Biochemist: What surface does this antibody Fv cover on its target, the polymerase nucleotidyl transferase domain-containing protein from Chroococcales?

The target sequence is: MKNLEEIKAILGQVKSLVKEKYHVSELGIFGDYVKGEVQENSQVNILIDYTEPPSLLDLVDLEYYLSDLLKVKADVISKNGLKGKRRERILSEIIYV

The starting design is: VH: QVQLQESGPGLVKPSETLSLTCTVSGFSIDSRFWHWVRQAPGKGLEWLGVIAHDGLSEYNTPFTSRLTISVDTSKNQFSLKLSSVTAADTAVYYCARLEWRYLDHWGQGTLVTVSS VL: EIVLTQSPDFQSVTPKEKVTITCRASQSVGSYLHWYQQKPDQSPKLLIKHASESASGIPSRFSGSGSGTDFTLTINSLEAEDAATYYCQQSYQLPLTFGQGTKLEIK

Folding the sequences together gives this model.
């Protein structure tokens, strides 16, 4: 089971590719892996922002690419879609890559 | 356990707006991608469109002028509005979740009849 | 848009026989082809994803094969509960499209 530092290292290695291919401007990790609450079924929660809106199939492909790379299911969510207290909570715990 | 459930009026008059809501339980709508698919009685499946939690959406070409898909993350719901309906829009409407390019969870479907 | 053409449209089948359903795409979809089962008055249920991968909980008698433009769903030793309509669906590009369906009935 990978830990946060391993996940950061892996994402750091592909950060430039992800930013260029998917027009991502920010890439961060949040949730169980950041809070030290990882369980067997935990997913890696990844927050993105973008310079231009990606297509929906691009987002699907990004999620699949990162999941395969990390060997654990990744959930990719957009910063622009976060509202209210959920936004505040996630941004307070985010670790940018 | 992920579950999707469609709701809305089963009868809509011609030229009015068809409005449906999909309620998602057991999973947060702010992840994955959420679709509407319909099936006219005795016919095949027709994809209508998709929405992500941030409002990014894409619609099947015949519907771009009449279809709006929206999302309400606070209610864990997404919705469909189809304007100017005719009898050709009579169908069972399904909501579904996209997982890695396939639709892995579907609602039970709701029949909407367009009739005077 | 990508047109998916299934064959046959309809087939009446004896239990325990092998059933083969084909799906042909109007252009290559790679392995982004999925199969769904729909029983009367029910929603579609995912059977095969990415051409050949079984979905969770699907009986081993269901298998898929193919890539590019020609795909096959196989049911080895058909059971009475398999009476349904089967659809292929591509996700290579939007709009997502489905085949016209293949209805299986039990003799």

Structural biologist: It covers a helix bearing hydrophobic L56, L57, L59 and V60 and acidic D61 and E63, plus a strand around D75 to S78, and reaches R86. Numbering is sequential along each chain, not by an antibody scheme. Structures and binding changes alike are computed, not measured.

Biochemist: Briefly, what does heavy-chain D30→Y do to binding?

Structural biologist: It improves predicted binding and becomes the running best. The aspartate lies against target R86 and forms a salt bridge; tyrosine keeps the packing without the charge pair. Presumably a broad ring suits this spot better than a small acid.

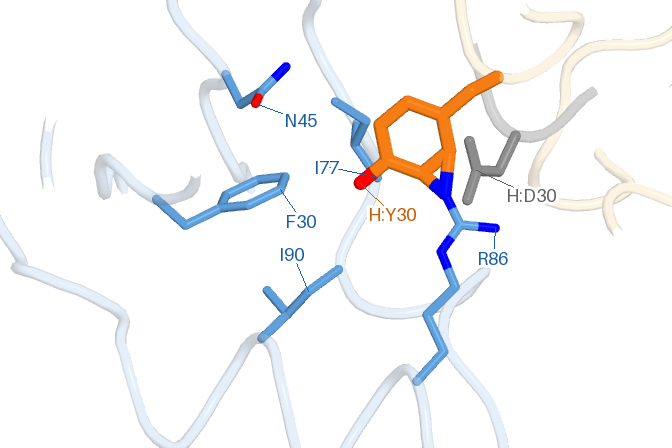
Heavy-chain D30→Y, with the old side chain gray, the new one orange, and target residues including I77 and R86 blue. These views use one predicted model apiece and draw its polar contacts as dashes; a bond that most other predictions lack is treated as absent in the text.

Biochemist: Does the heavy-chain W100→M variant outperform the running best?

Structural biologist: No, they are predicted to perform alike, so tryptophan stays. Either side chain rests against target Y64. With methionine, heavy-chain L98 also meets target V60, and light-chain H50 meets target Y64, which may compensate for the smaller side chain.

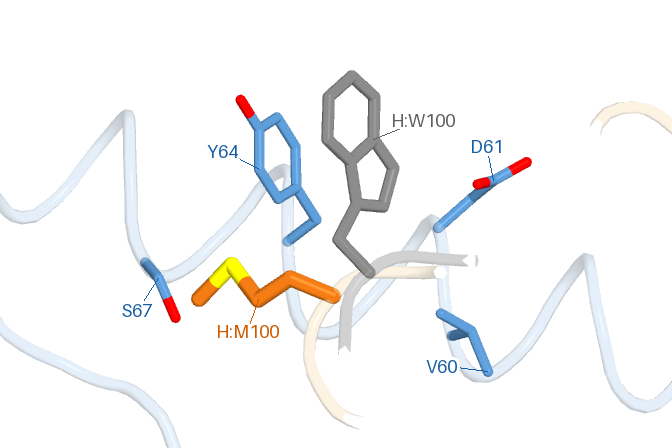
Heavy-chain W100→M beside target V60, D61, Y64 and S67.

Biochemist: Does heavy-chain L98→M favour binding or disfavour it?

Structural biologist: It favours binding in the prediction and is carried forward. Leucine only grazes target V60, whereas methionine settles against it, probably because its longer, flexible chain reaches further. The gain comes even though heavy-chain R32 loses its salt bridge to target D75.

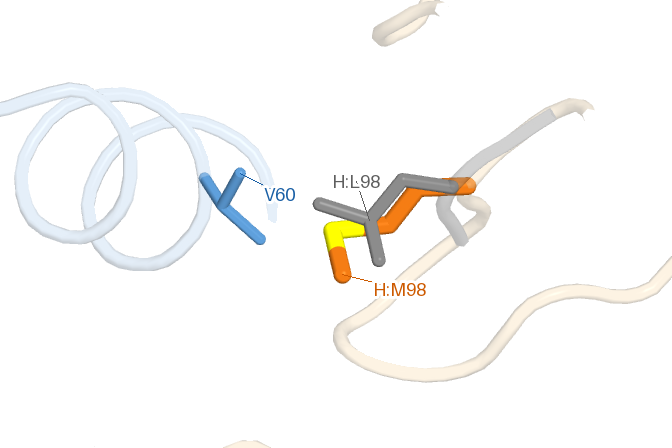
Heavy-chain L98→M beside target V60.

Biochemist: And binding after heavy-chain F33→N + L56→Y?

Structural biologist: Predicted binding is greatly impaired, and neither edit is kept. Phenylalanine spans target L56, L59 and V60, while asparagine reaches only L56. Heavy-chain position 56 touches target L56 either way. Heavy-chain H53 also loses target I77, and heavy-chain E58 loses target L56. Uncovering the hydrophobic patch is a plausible cause, but this step cannot separate the edits.

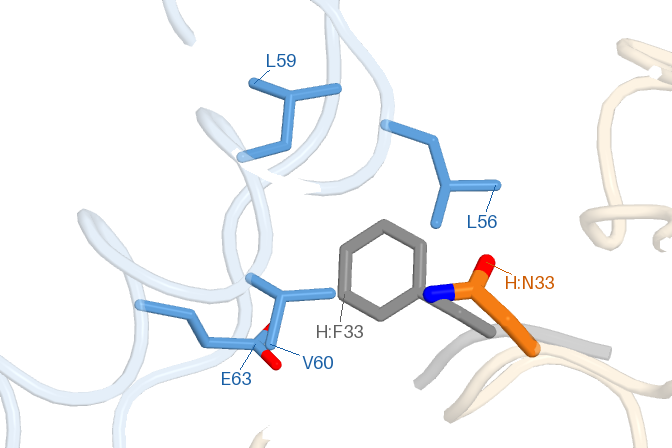
Heavy-chain F33→N with target L56, L59, V60 and E63.

Biochemist: Does heavy-chain A52→D outperform the running best?

Structural biologist: No, it is predicted to underperform, so alanine stays. Alanine brushes target L56; aspartate finds no stable partner on the target, although heavy-chain R32 gains contact with target K73. An unpaired charge near a hydrophobic surface may be the cost.

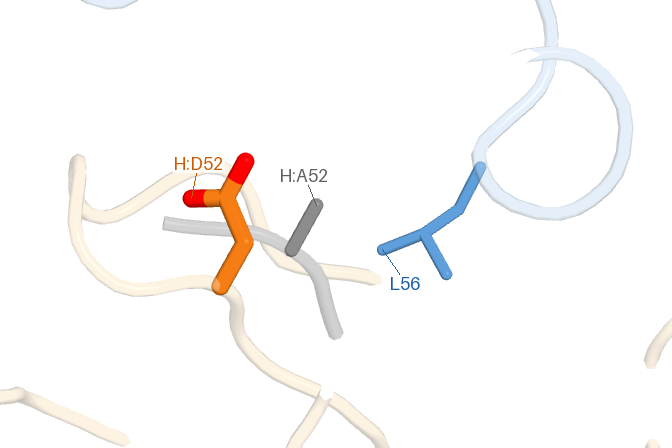
Heavy-chain A52→D near target L56.

Biochemist: Is heavy-chain R101→D favourable or unfavourable for binding?

Structural biologist: Strongly unfavourable, as modelled, and it is dropped. Arginine lies against target L57 and pairs with target D61. Aspartate instead touches and hydrogen-bonds to target Y64. Heavy-chain R32 trades its salt bridge with target E63 for one with D75 and a hydrogen bond to Q43, while heavy-chain Y30 gains target L82. These gains apparently cannot offset reversing the charge beside an acidic helix.

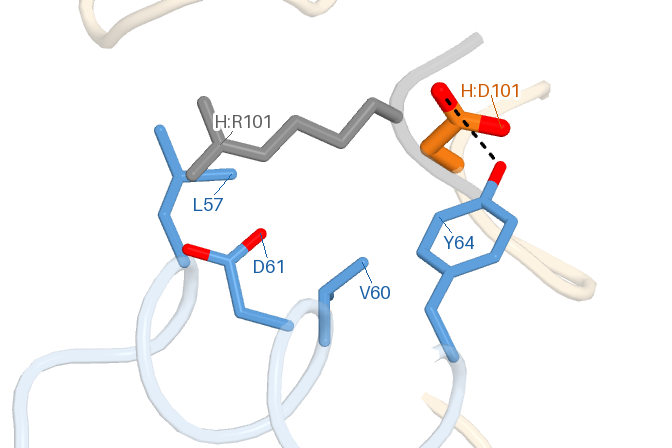
Heavy-chain R101→D with target L57, V60, D61 and Y64.

Biochemist: In brief, how does light-chain G30→S + L94→F affect binding?

Structural biologist: It improves computed binding, and both edits join the running best. Light-chain position 30 has no lasting target contact before or after. At 94, leucine touches target L57, while phenylalanine covers both L56 and L57. Heavy-chain Y30 gains target I77 and L82, heavy-chain R32 settles against target E63, and heavy-chain E58 leaves target L56. Wider hydrophobic coverage could explain the gain, though neither edit is tested alone.

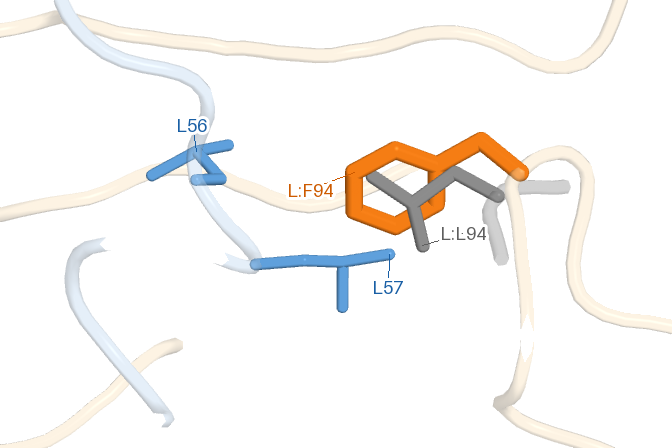
Light-chain L94→F beside target L56 and L57.

Biochemist: Does the heavy-chain I29→V variant bind better than the running best?

Structural biologist: No, it is expected to bind worse, so isoleucine remains. Neither residue has a steady hold on the target, and the contacts do not explain the loss.

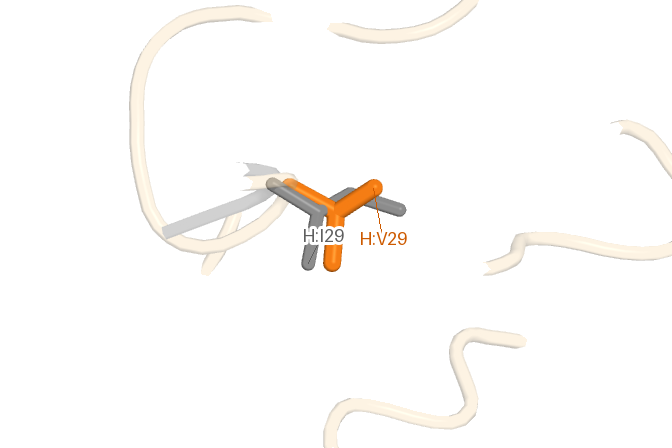
Heavy-chain I29→V, with the old binder laid onto the new pose and no target residue close enough to draw.

Biochemist: Does heavy-chain M98→Y favour binding or disfavour it?

Structural biologist: It strongly disfavours predicted binding, and methionine stays. In the current running best, methionine only skims target V60, while tyrosine presses against it. However, heavy-chain W100 loses target V60 and picks up S67 and K73. Packing also disappears between heavy-chain R32 and target E63, and between heavy-chain L56 and target P54. I infer that the rigid ring displaces neighbours where methionine can adapt.

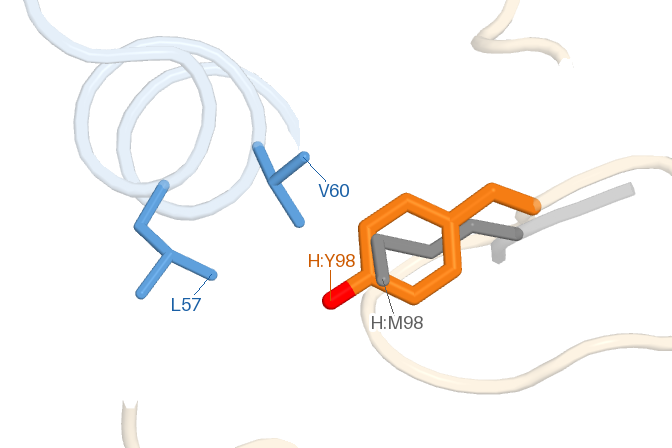
Heavy-chain M98→Y with target L57 and V60.

Biochemist: What happens to binding with heavy-chain D54→N + L56→I?

Structural biologist: It is impaired in the prediction, so both edits are dropped. Aspartate hydrogen-bonds to target Y50 and S78; asparagine bonds to Y50 and N80 instead, while still touching S78. Isoleucine keeps leucine's contact with target L56 but loses target P54. Either the redirected bond or the lost packing could be responsible.

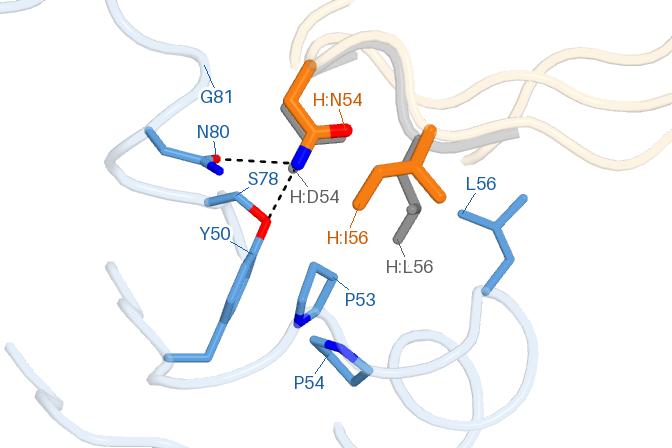
Heavy-chain D54→N + L56→I with target residues including Y50, P54, L56, S78 and N80.

Biochemist: Does heavy-chain D54→R outperform the running best?

Structural biologist: No, it is modelled to underperform by a wide margin and is discarded. Arginine lies along target I77 and G81, without the hydrogen bonds to Y50 and S78. Neighbouring heavy-chain H53 loses its bond to the target S78 backbone and its packing against S78 and G81. The long, positive side chain seems to unsettle a closely fitted polar site.

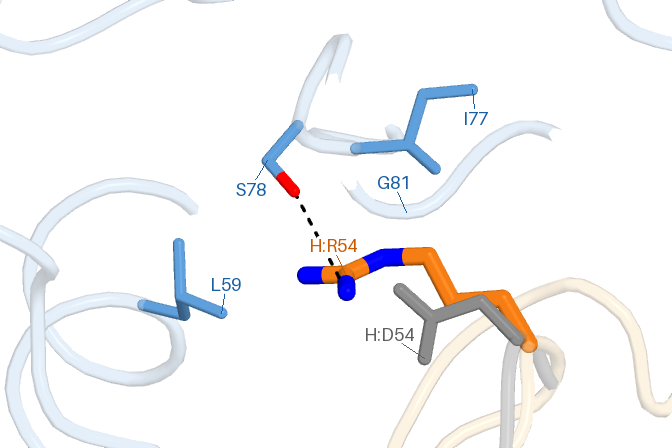
Heavy-chain D54→R, with the old binder laid onto the new pose, near target L59, I77, S78 and G81.

Biochemist: Does heavy-chain H53→I + D54→I help binding or hinder it?

Structural biologist: It greatly hinders predicted binding, so the running best stands. Histidine contacts target I77, S78 and G81 and bonds to the S78 backbone; its replacement scarcely reaches G81. Isoleucine at 54 touches target L59 and S78, but its side chain cannot hydrogen-bond. Heavy-chain Y30, V50 and L56 lose target I77, L56 and P54, respectively. Heavy-chain R32 gains a bond to the target A74 backbone, but heavy-chain R97 approaches the likewise positive target K73. Losing the loop's hydrogen bonds probably matters, though each edit's share is unknown.

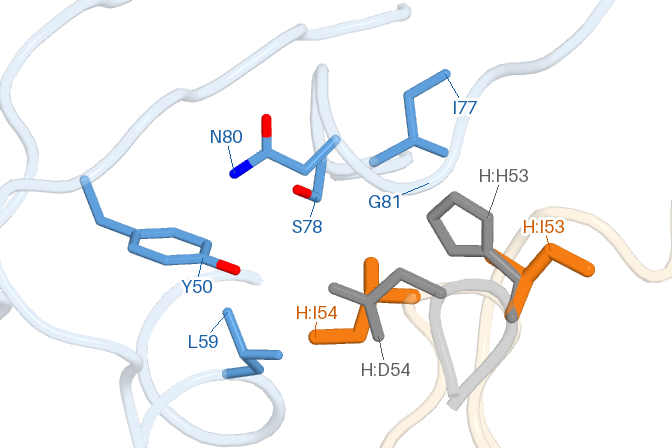
Heavy-chain H53→I + D54→I with target Y50, L59, I77, S78, N80 and G81.

Biochemist: Briefly, heavy-chain R101→Y and binding?

Structural biologist: It impairs modelled binding, and arginine is retained. Tyrosine lies against target V60, D61 and Y64 and hydrogen-bonds to D61, but gives up the L57 contact and the D61 salt bridge. Heavy-chain W100 loses target V60 and its own bond to D61, gaining S67 and K73. Alongside the larger loss with aspartate, this suggests that positive charge is preferred here, neutral is poorer and negative poorest.

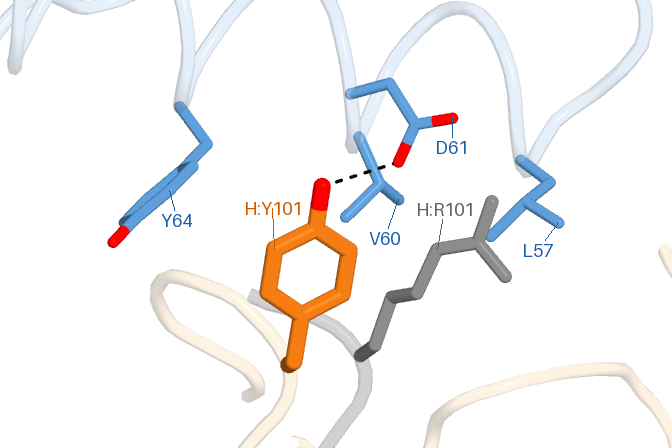
Heavy-chain R101→Y with target L57, V60, D61 and Y64.

Biochemist: Does the heavy-chain Y30→E variant beat the running best at binding?

Structural biologist: No, it is predicted to underperform, so tyrosine stays. Glutamate touches target R86 and restores the salt bridge, but lacks the ring's contacts with I77 and L82. Heavy-chain H53 loses its packing and backbone bond at target S78, and heavy-chain D54 loses its bond to target Y50. Both acids tried here trail tyrosine, suggesting that coverage matters more than charge pairing.

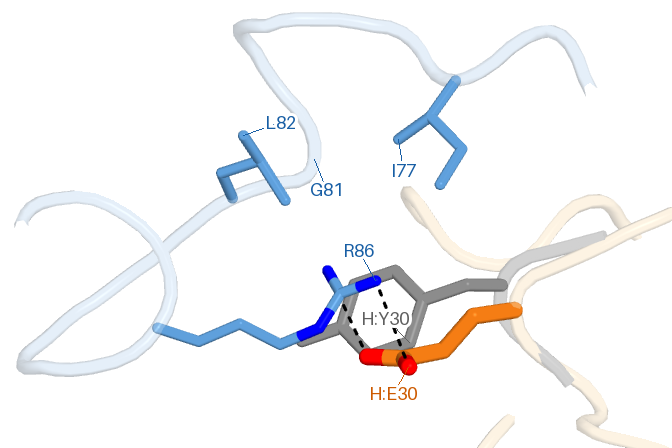
Heavy-chain Y30→E with target I77, G81, L82 and R86.

Biochemist: Does heavy-chain D54→L favour binding or disfavour it?

Structural biologist: It strongly disfavours computed binding and is not kept. Leucine contacts target I77, S78 and G81 but forfeits the hydrogen bonds to Y50 and S78, and heavy-chain H53 again loses its backbone bond. Heavy-chain E58 gains target L56 as heavy-chain V50 loses it, and heavy-chain R32 stops packing against target E63. Hydrophobic contact seems a poor substitute for the aspartate's bonds.

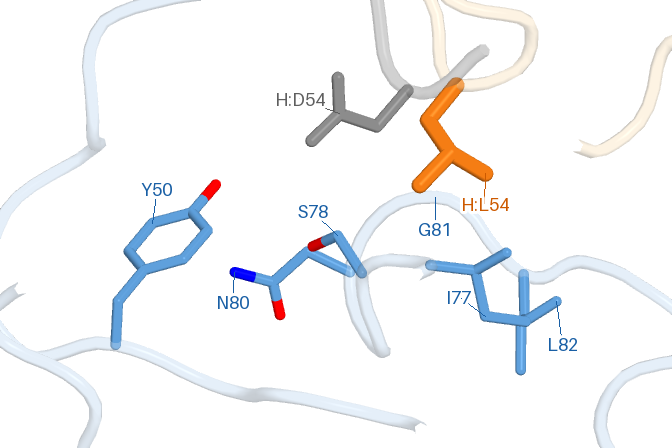
Heavy-chain D54→L with target Y50, I77, S78, N80, G81 and L82.

Biochemist: Which design is best overall?

Structural biologist: The one carrying heavy-chain D30→Y + L98→M and light-chain G30→S + L94→F. It is predicted to bind far better than the start, with moderate confidence in the modelled interface.

Its sequence is: VH: QVQLQESGPGLVKPSETLSLTCTVSGFSIYSRFWHWVRQAPGKGLEWLGVIAHDGLSEYNTPFTSRLTISVDTSKNQFSLKLSSVTAADTAVYYCARMEWRYLDHWGQGTLVTVSS VL: EIVLTQSPDFQSVTPKEKVTITCRASQSVSSYLHWYQQKPDQSPKLLIKHASESASGIPSRFSGSGSGTDFTLTINSLEAEDAATYYCQQSYQFPLTFGQGTKLEIK

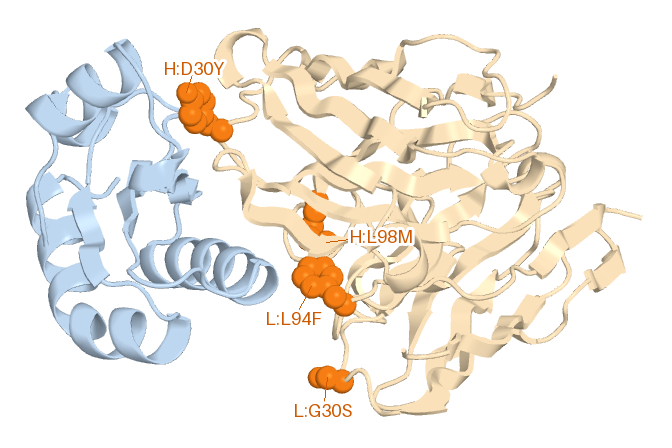
The whole final complex, with the target pale blue, the binder pale orange and side chains that differ from the start as orange spheres.

Biochemist: So what does this target want from a binder?

Structural biologist: The predictions favour hydrophobic cover over target L56, L57, L59 and V60, supplied by aromatic heavy-chain F33 and light-chain F94 with heavy-chain V50 and L56, although the evidence for both rings comes from paired edits. In the heavy chain, they favour flexible methionine at 98, accept tryptophan or methionine at 100 against target Y64, and prefer tyrosine at 30 across target I77, L82 and R86. The favoured polar anchors are heavy-chain R101 pairing with target D61, and heavy-chain H53 and D54 hydrogen-bonding around target S78 and Y50.

On the heavy chain, they argue against acids at 30, 52 and 101, a bulky ring at 98, shortening I29, and long or hydrophobic replacements for D54. Added packing tends to pay in these predictions only while those polar anchors stay in place.